A binder for the CENP-V/GFA domain-containing protein from Dikarya faces a chemically mixed site. Leucines and phenylalanines offer nonpolar surface, but they lie among lysines and acidic residues spread over strands and loops. The problem is to cover the greasy parts while accommodating the charges beside them.

Target sequence: MPKGSCLCGDIQYEYTGEPTLTALCHCNACQKWCGATSSSNLLLSRTQFKLVQGTPKTFEMPGDSGKINKRSFCGTCGSSLFGELELLPELIGIKAGTLDNGAADYGKVATEFYTEKRVGFCRAIDGAKQEPKFGN

The starting binder is a nanobody of 119 residues: QVQLVESGGGLVQAGGTLKLSCAASGSTSGIWEMAWYRQAPGKQRELVASIILGVITDYADSVKGRFTISKDNAENTLYLRMNSLKPEDTAVYYCKADSTSGRDLYDYWGQGTQVTVSS

Backbone model:
């Protein structure tokens, strides 16, 4: 049962089973919020996810669809933990970098989103579906 | 393993409508994308439409505005509603599912259903 936490350990979560989708997102919001070239995401059913310690802070803003994106992070250390999309209300997206004990290495990336925003020194992942945006 | 069964093909006059169905069964929980492809005689198989997570849709330019892809997640059934059909839409239509399992990615294909559009 994979477990995850923020950098300071105040917030801890776990999940069961396997993700529905493994994805990188290169959009500007993910780059800013994660402080990285992209976010690495496991999309889970909400029933697979359990917050076991602490209460994250949240930040809400609309995405490109106009639907609300809710981003949860640690108010003490700032770690970006997981997101929830109004467009996909049954799902929760964990930031794979917050997984413990090497679980960030989840295997294959199924898709990359916002590939039109991929920074120039990063290459496309072989075998991953390449989406310029979030659909057309 | 995932099994895909297409239905709904047939013969239709130009300007007509058809609705294709693809029922997915087996280990369906890891399916993150489903799609319709088509292949006309002597042509390469081409993407018609795809849907990620039941909501994120992509269409080939040749069908945009005429075809609608949708998925019933409760029934694990993919649909393609084809309006304003043209003779150039004549092809075998295939259902595809893309799935994650363990650390790997898998794809599965149906056997296809024939669509014939007469002028």
């Amino acid at each position: 049962m994979p477990k995850g936490s923020c950098l300071c350990g105040d917030i801890q979560y776990e999940y069961t089973g396997e993700p529905t989708l493994t994805a990188l997102c290169h959009c500007n919001a993910c780059q800013k919020w994660c402080g990285a070239t992209s976010s690495s995401n496991l999309l889970l059913s909400r029933t697979q996810f359990k917050l076991v310690q602490g209460t994250p802070k949240t930040f809400e803003m609309p995405g490109d669809s106009g639907k609300i994106n809710k981003r949860s992070f640690c108010g003490t250390c700032g770690s970006s933990l997981f997101g929830e999309l109004e467009l996909l209300p049954e799902l929760i997206g964990i930031k794979a970098g917050t997984l413990d004990n090497g679980a960030a290495d989840y295997g294959k990336v199924a898709t990359e989103f916002y590939t039109e925003k991929r920074v120039g020194f990063c290459r496309a992942i072989d075998g991953a579906k390449q989406e310029p945006k979030f659909g057309n | 393993q995932v099994q895909l069964v297409e239905s709904g093909g047939g013969l239709v006059q130009a300007g007509g409508t058809l609705k294709l169905s693809c029922a997915a069964s087996g280990s369906t929980s890891g399916i993150w994308e489903m799609a319709w492809y088509r292949q006309a005689p002597g042509k390469q198989r081409e993407l018609v439409a795809s849907i990620i997570l039941g909501v994120i849709t992509d269409y080939a330019d040749s069908v945009k505005g005429r075809f609608t892809i949708s998925k019933d997640n409760a029934e694990n059934t993919l649909y393609l509603r084809m309006n304003s059909l043209k003779p150039e839409d004549t092809a075998v239509y295939y259902c595809k599912a893309d799935s994650t399992s363990g650390r790997d990615l898998y794809d599965y294909w149906g056997q296809g259903t024939q669509v014939t559009v007469s002028s």

Residues are numbered sequentially along each chain, not by an antibody scheme. The structures and the effect of every change are computed, not measured. Each step alters the working design, meaning the best binder so far, and is compared with it.

## Step 1: position 56

Asparagine goes in place of Ile56, a CDR2 residue that rests against the target's Phe113 and Phe134. Following this change, the binder is predicted to hold about as tightly as before. Asn56 keeps only Phe134 but hydrogen-bonds to the target backbone at Gly135 and Asn136, perhaps repaying the lost packing. Isoleucine stays.

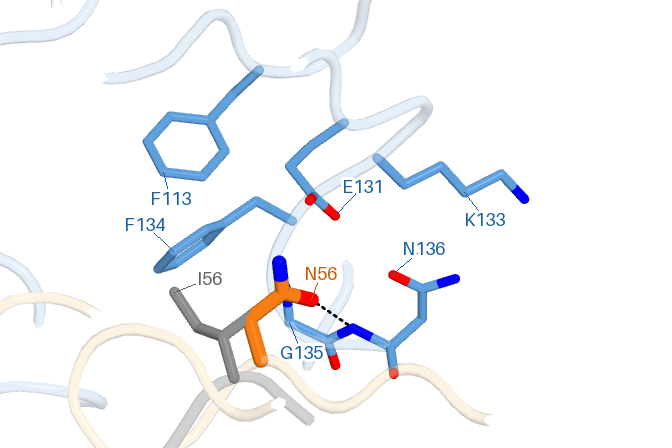
Asparagine in place of Ile56 near the target's Phe113, Phe134, Gly135 and Asn136, with the old side chain gray, the new one orange and target residues blue. Throughout, dashed lines are the polar contacts of just the one model drawn; the text follows the consensus of the predictions, so the two can differ.

## Step 2: position 104

Threonine goes in place of Asp104, which forms a salt bridge from CDR3 to the target's Lys108. Predicted affinity falls. No reliable pose emerges, so the cause is uncertain, though losing a negative charge near the lysine may contribute. Aspartate stays.

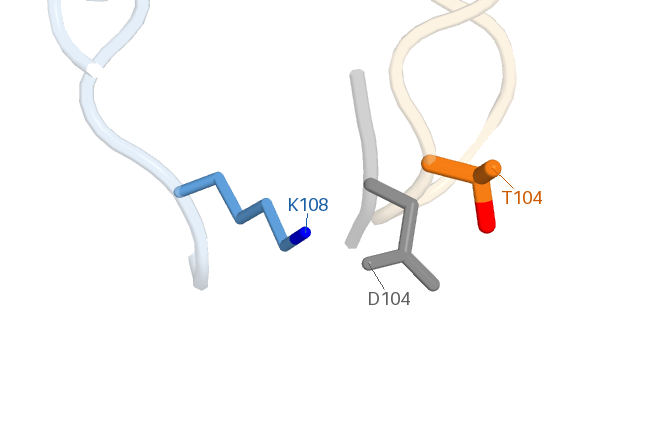
Threonine in place of Asp104, with the target's Lys108.

## Step 3: position 56

Put glycine in place of Ile56, the binder's contact with the two target phenylalanines, and the result is a weaker predicted binder. Gly56 only grazes the target's Gly135, and the binder's Asp58 and Tyr59 lose their hydrogen bonds to target Asn136. Unlike asparagine, glycine has no side chain to offer in compensation, which probably explains the difference. The change is dropped.

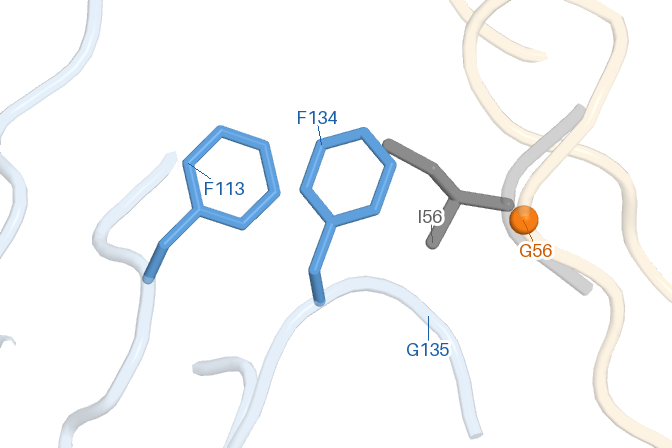
Glycine in place of Ile56, with the target's Phe113, Phe134 and Gly135.

## Step 4: position 32

Valine goes in place of Trp32 in CDR1, whose rings lie against the target's Leu21, Ala110, Thr111 and Lys129. When this change is modeled, the complex is greatly destabilized. There is no dependable pose to inspect, but a small branched side chain is unlikely to span the same surface. Tryptophan stays.

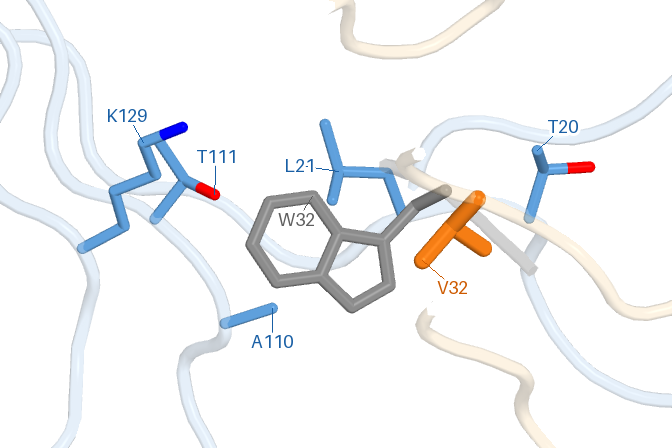
Valine in place of Trp32, with the target's Leu21, Ala110, Thr111 and Lys129.

## Step 5: position 29

Glycine goes in place of Ser29, a CDR1 residue with no consistent hold on the target. Against the working design, predicted binding is essentially unchanged. Glycine makes no lasting contact either, so there seems little to gain or lose. Serine stays.

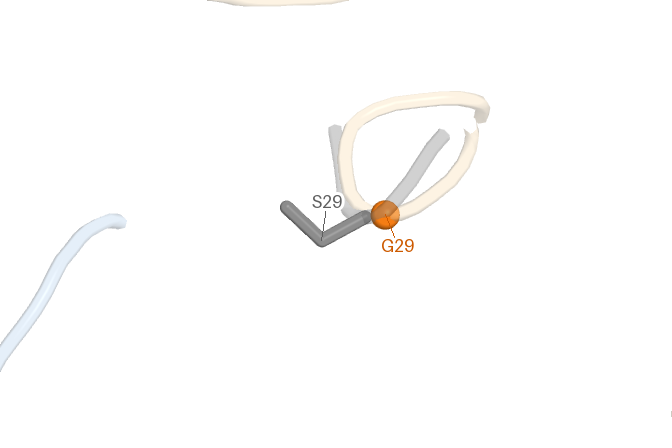
Glycine in place of Ser29, with no target residue near enough to draw.

## Step 6: position 33

Asparagine goes in place of Glu33 in CDR1, which forms a salt bridge with the target's Lys129 but also lies near its Glu131. Here predicted binding improves. Asn33 still leans on the lysine, as the binder's Ile52 now does too, and framework Lys64 reaches target Asn136. Relief of repulsion between the two glutamates plausibly outweighs the lost salt bridge. Asn33 enters the working design.

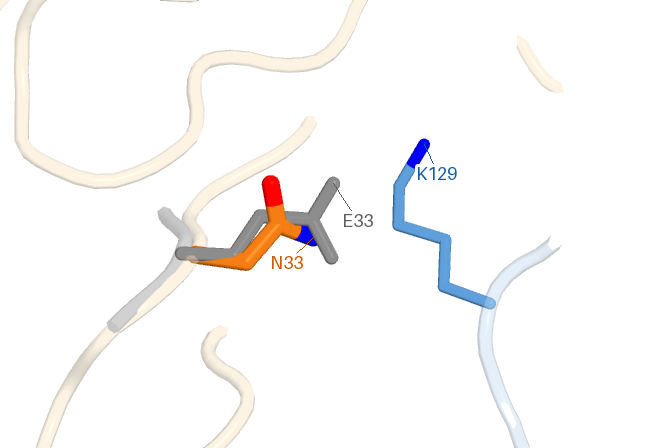
Asparagine in place of Glu33, with the target's Lys129.

## Step 7: position 100

Leucine goes in place of Thr100, a CDR3 residue that only brushes the target's Pro19 and Thr20. With this change, the binder is expected to bind more tightly. Leu100 settles against the target's Pro19 and Leu21, suggesting that its longer hydrocarbon chain covers nonpolar surface beyond threonine's reach. It is carried forward.

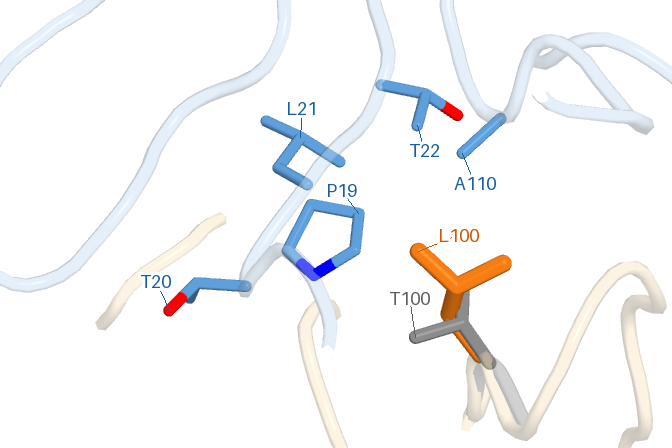
Leucine in place of Thr100, with the target's Pro19, Thr20, Leu21 and Thr22.

## Step 8: position 104

Glutamate goes in place of Asp104, the salt-bridge partner of the target's Lys108. Predicted affinity rises. Yet Glu104 hardly meets the lysine, and the binder's Arg103 gains contact with target Tyr106 while losing a salt bridge to target Asp105 and a backbone hydrogen bond to Lys108. These contacts do not explain the gain, although glutamate, unlike threonine, preserves the charge. Glu104 is adopted.

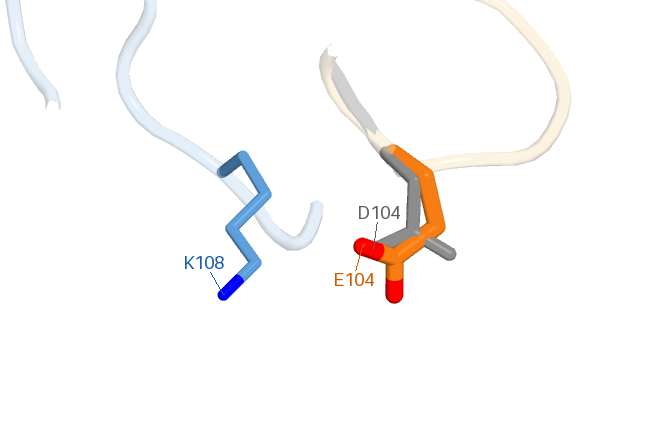
Glutamate in place of Asp104, with the target's Lys108.

## Step 9: position 100

In the working design, Leu100 now lies against the target's Leu21 and Thr22. Put alanine in its place, and the predicted binder ends up much weaker. Ala100 makes no persistent contact, presumably because a methyl group is too short. Elsewhere, the binder's Asp58 loses a salt bridge it has formed with target Lys129. Leucine stays.

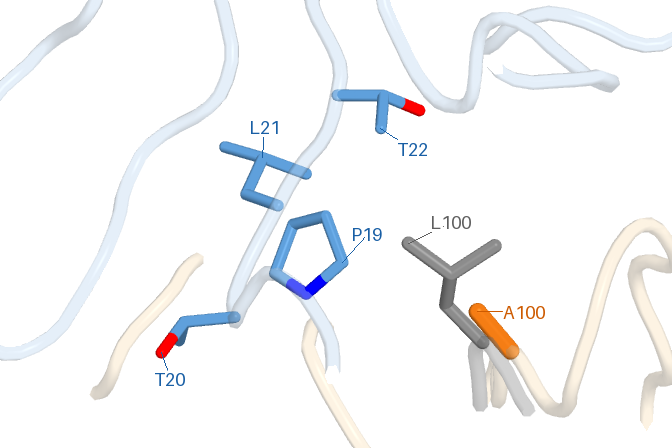
Alanine in place of Leu100, with the target's Pro19, Thr20, Leu21 and Thr22.

## Step 10: position 53

Isoleucine goes in place of Leu53, which sits in CDR2 against the target's Leu21 and Leu88. When this change is modeled, the complex is about as stable as before. Ile53 meets the same two leucines, so a different branching pattern seems acceptable at equal size. Leucine is retained.

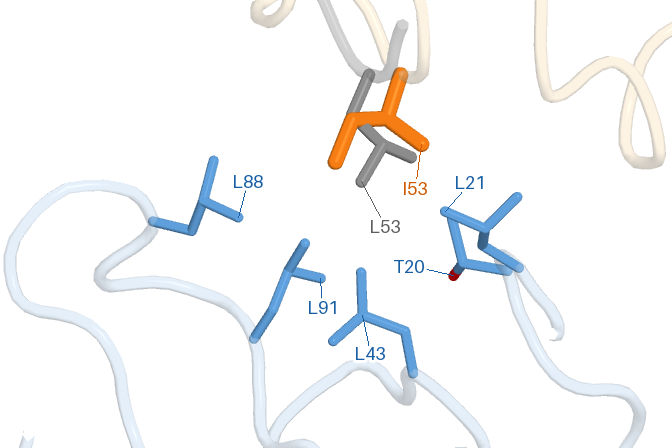
Isoleucine in place of Leu53, with the target's Leu21, Leu43, Leu88 and Leu91.

## Step 11: position 32

Leucine goes in place of Trp32, which stretches from the target's Leu21 across Ala110 and Thr111 to Lys129. Against the working design, this is predicted to be a far poorer binder. As with valine, no trustworthy pose results. Hydrophobicity alone appears insufficient, and the broad, flat indole may be what matters. Tryptophan stays.

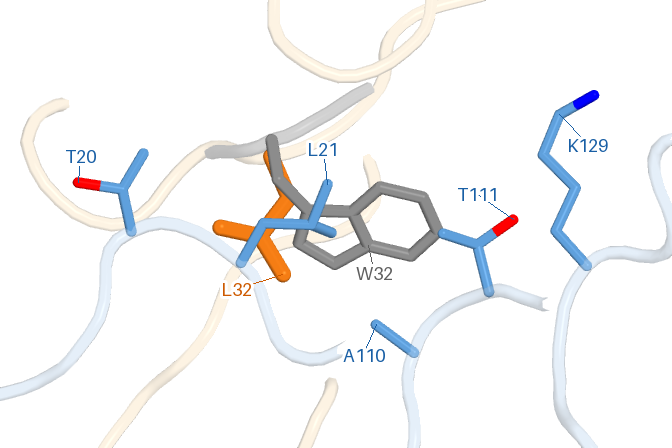
Leucine in place of Trp32, with the variant overlaid on the earlier design's pose beside the target's Leu21, Ala110, Thr111 and Lys129.

## Step 12: position 56

With tryptophan in place of Ile56, which contacts the target's Phe113 and Phe134, predicted binding suffers. Trp56 keeps both phenylalanines and adds the target's Leu85, Leu87, Leu88 and Gly135. However, the binder's Ser50 and Ile52 lose their hold on target Lys129, and its Thr57 loses a backbone hydrogen bond to target Asn136. The bulky ring probably gains its contacts by displacing the rest of CDR2. Isoleucine stays.

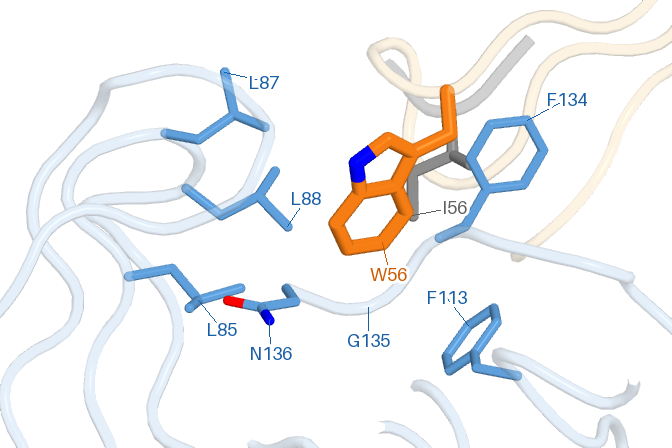
Tryptophan in place of Ile56, with the target's Leu85, Leu87, Leu88, Phe113 and Phe134.

## Step 13: position 53

Phenylalanine goes in place of Leu53, the neighbor of the target's Leu21 and Leu88. Following this change, the binder is expected to bind less tightly. The ring additionally reaches the target's Thr20, Leu43 and Leu91, but the binder's Asn33, Ser50 and Ile52 all lose contact with target Lys129. Since isoleucine is tolerated, extra bulk is the likely cause. The change is dropped.

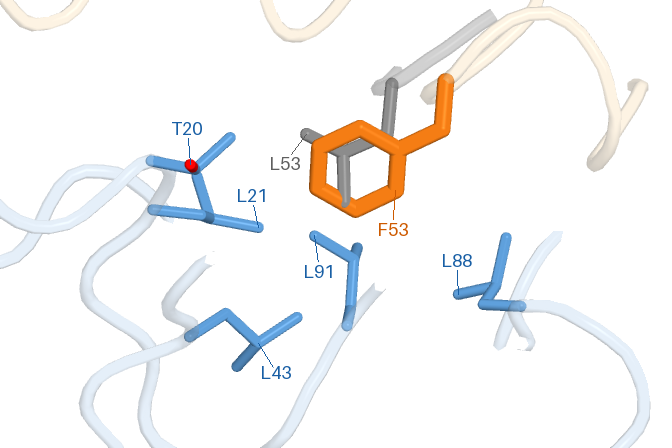
Phenylalanine in place of Leu53, with the target's Thr20, Leu21, Leu43, Leu88 and Leu91.

## Step 14: position 58

Glutamate goes in place of Asp58 in CDR2, which pairs with the target's Lys129, lies near Glu131, touches Gly135 and hydrogen-bonds to the Asn136 backbone. Predicted affinity stays roughly level. Glu58 trades the last two interactions for packing against Asn136 but keeps both the salt bridge and the nearby like charge, so the electrostatic balance is probably similar. Aspartate stays.

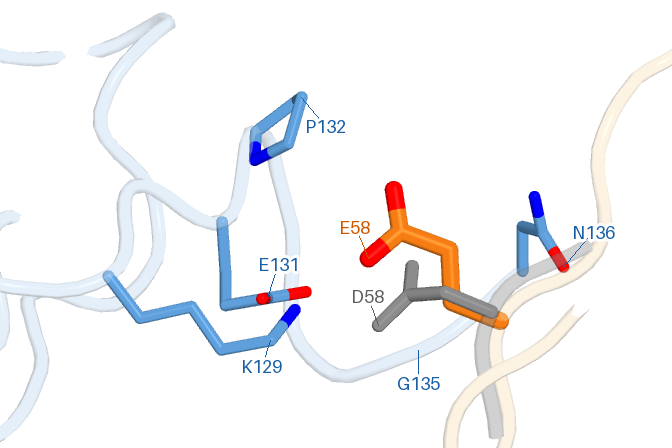
Glutamate in place of Asp58, with the target's Lys129, Glu131, Gly135 and Asn136.

## Step 15: position 103

Arg103 in CDR3 hydrogen-bonds to the backbone of the target's Asp105 and lies along Tyr106 and Gly107. Put glycine in its place, and the binder is predicted to perform much like the working design. Gly103 makes a backbone hydrogen bond with target Lys108, and the binder's Glu104 closes against that lysine, possibly offsetting the missing side chain. Arginine is retained.

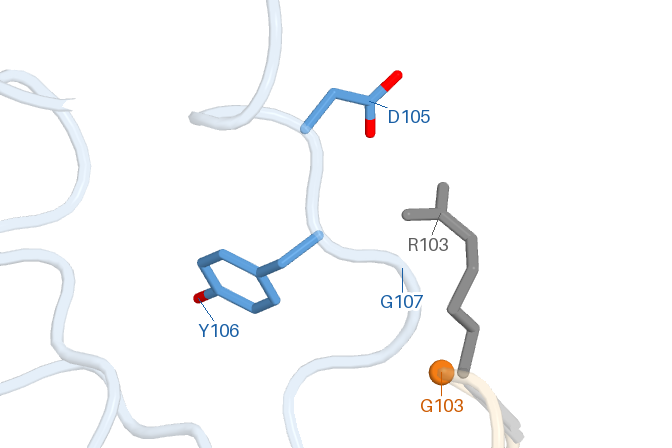
Glycine in place of Arg103, with the target's Asp105, Tyr106 and Gly107.

## Step 16: position 100

Phenylalanine goes in place of Leu100, which rests on the target's Leu21 and Thr22. When this change is modeled, the complex is strongly destabilized. Phe100 touches the target's Thr22 and Ala110 but misses Leu21. Of the four residues tried here, only leucine packs against Leu21, suggesting that shape matters as much as reach. Leucine stays.

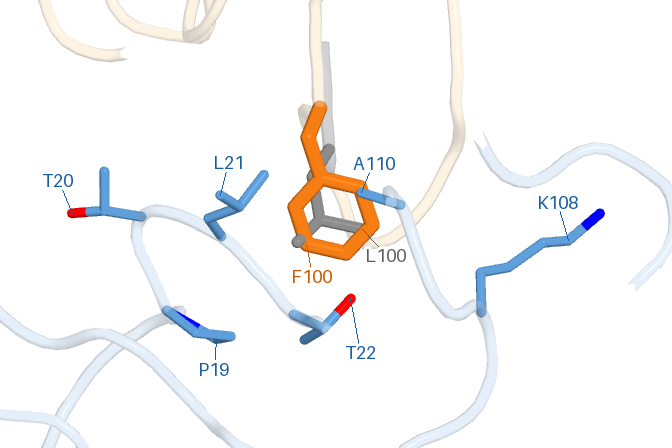
Phenylalanine in place of Leu100, with the target's Leu21, Thr22 and Ala110.

## The resulting design

The best design carries asparagine in place of Glu33, leucine in place of Thr100 and glutamate in place of Asp104. Its interface is modeled with confidence, and it is predicted to bind far better than the starting nanobody.

Final sequence: QVQLVESGGGLVQAGGTLKLSCAASGSTSGIWNMAWYRQAPGKQRELVASIILGVITDYADSVKGRFTISKDNAENTLYLRMNSLKPEDTAVYYCKADSLSGRELYDYWGQGTQVTVSS

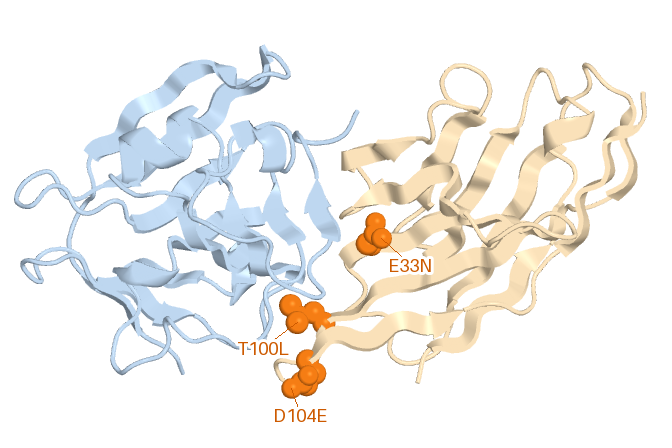
The whole final complex, with the target pale blue, the binder pale orange and the side chains that differ from the start as orange spheres.

## What the target wants

The predictions favor close-fitting nonpolar side chains around the target's Leu21: tryptophan at binder position 32, leucine at 100, and leucine or isoleucine at 53. Position 56, beside the target's Phe134, suits a medium side chain, either isoleucine for packing or asparagine for hydrogen bonding.

Near the target's Lys129 and Glu131, they favor neutral asparagine over glutamate at binder position 33, while 58 accepts either acid. Near the target's Lys108, glutamate fares best at binder position 104, for reasons that remain unclear. Binder positions 29 and 103 tolerate glycine.

The changes to avoid are smaller aliphatic residues at 32, glycine at 56, alanine at 100, threonine at 104, and aromatic rings at 53, 56 or 100. At 53 and 56, such rings touch more of the target yet lower predicted binding, apparently by disturbing the binder's hold on Lys129.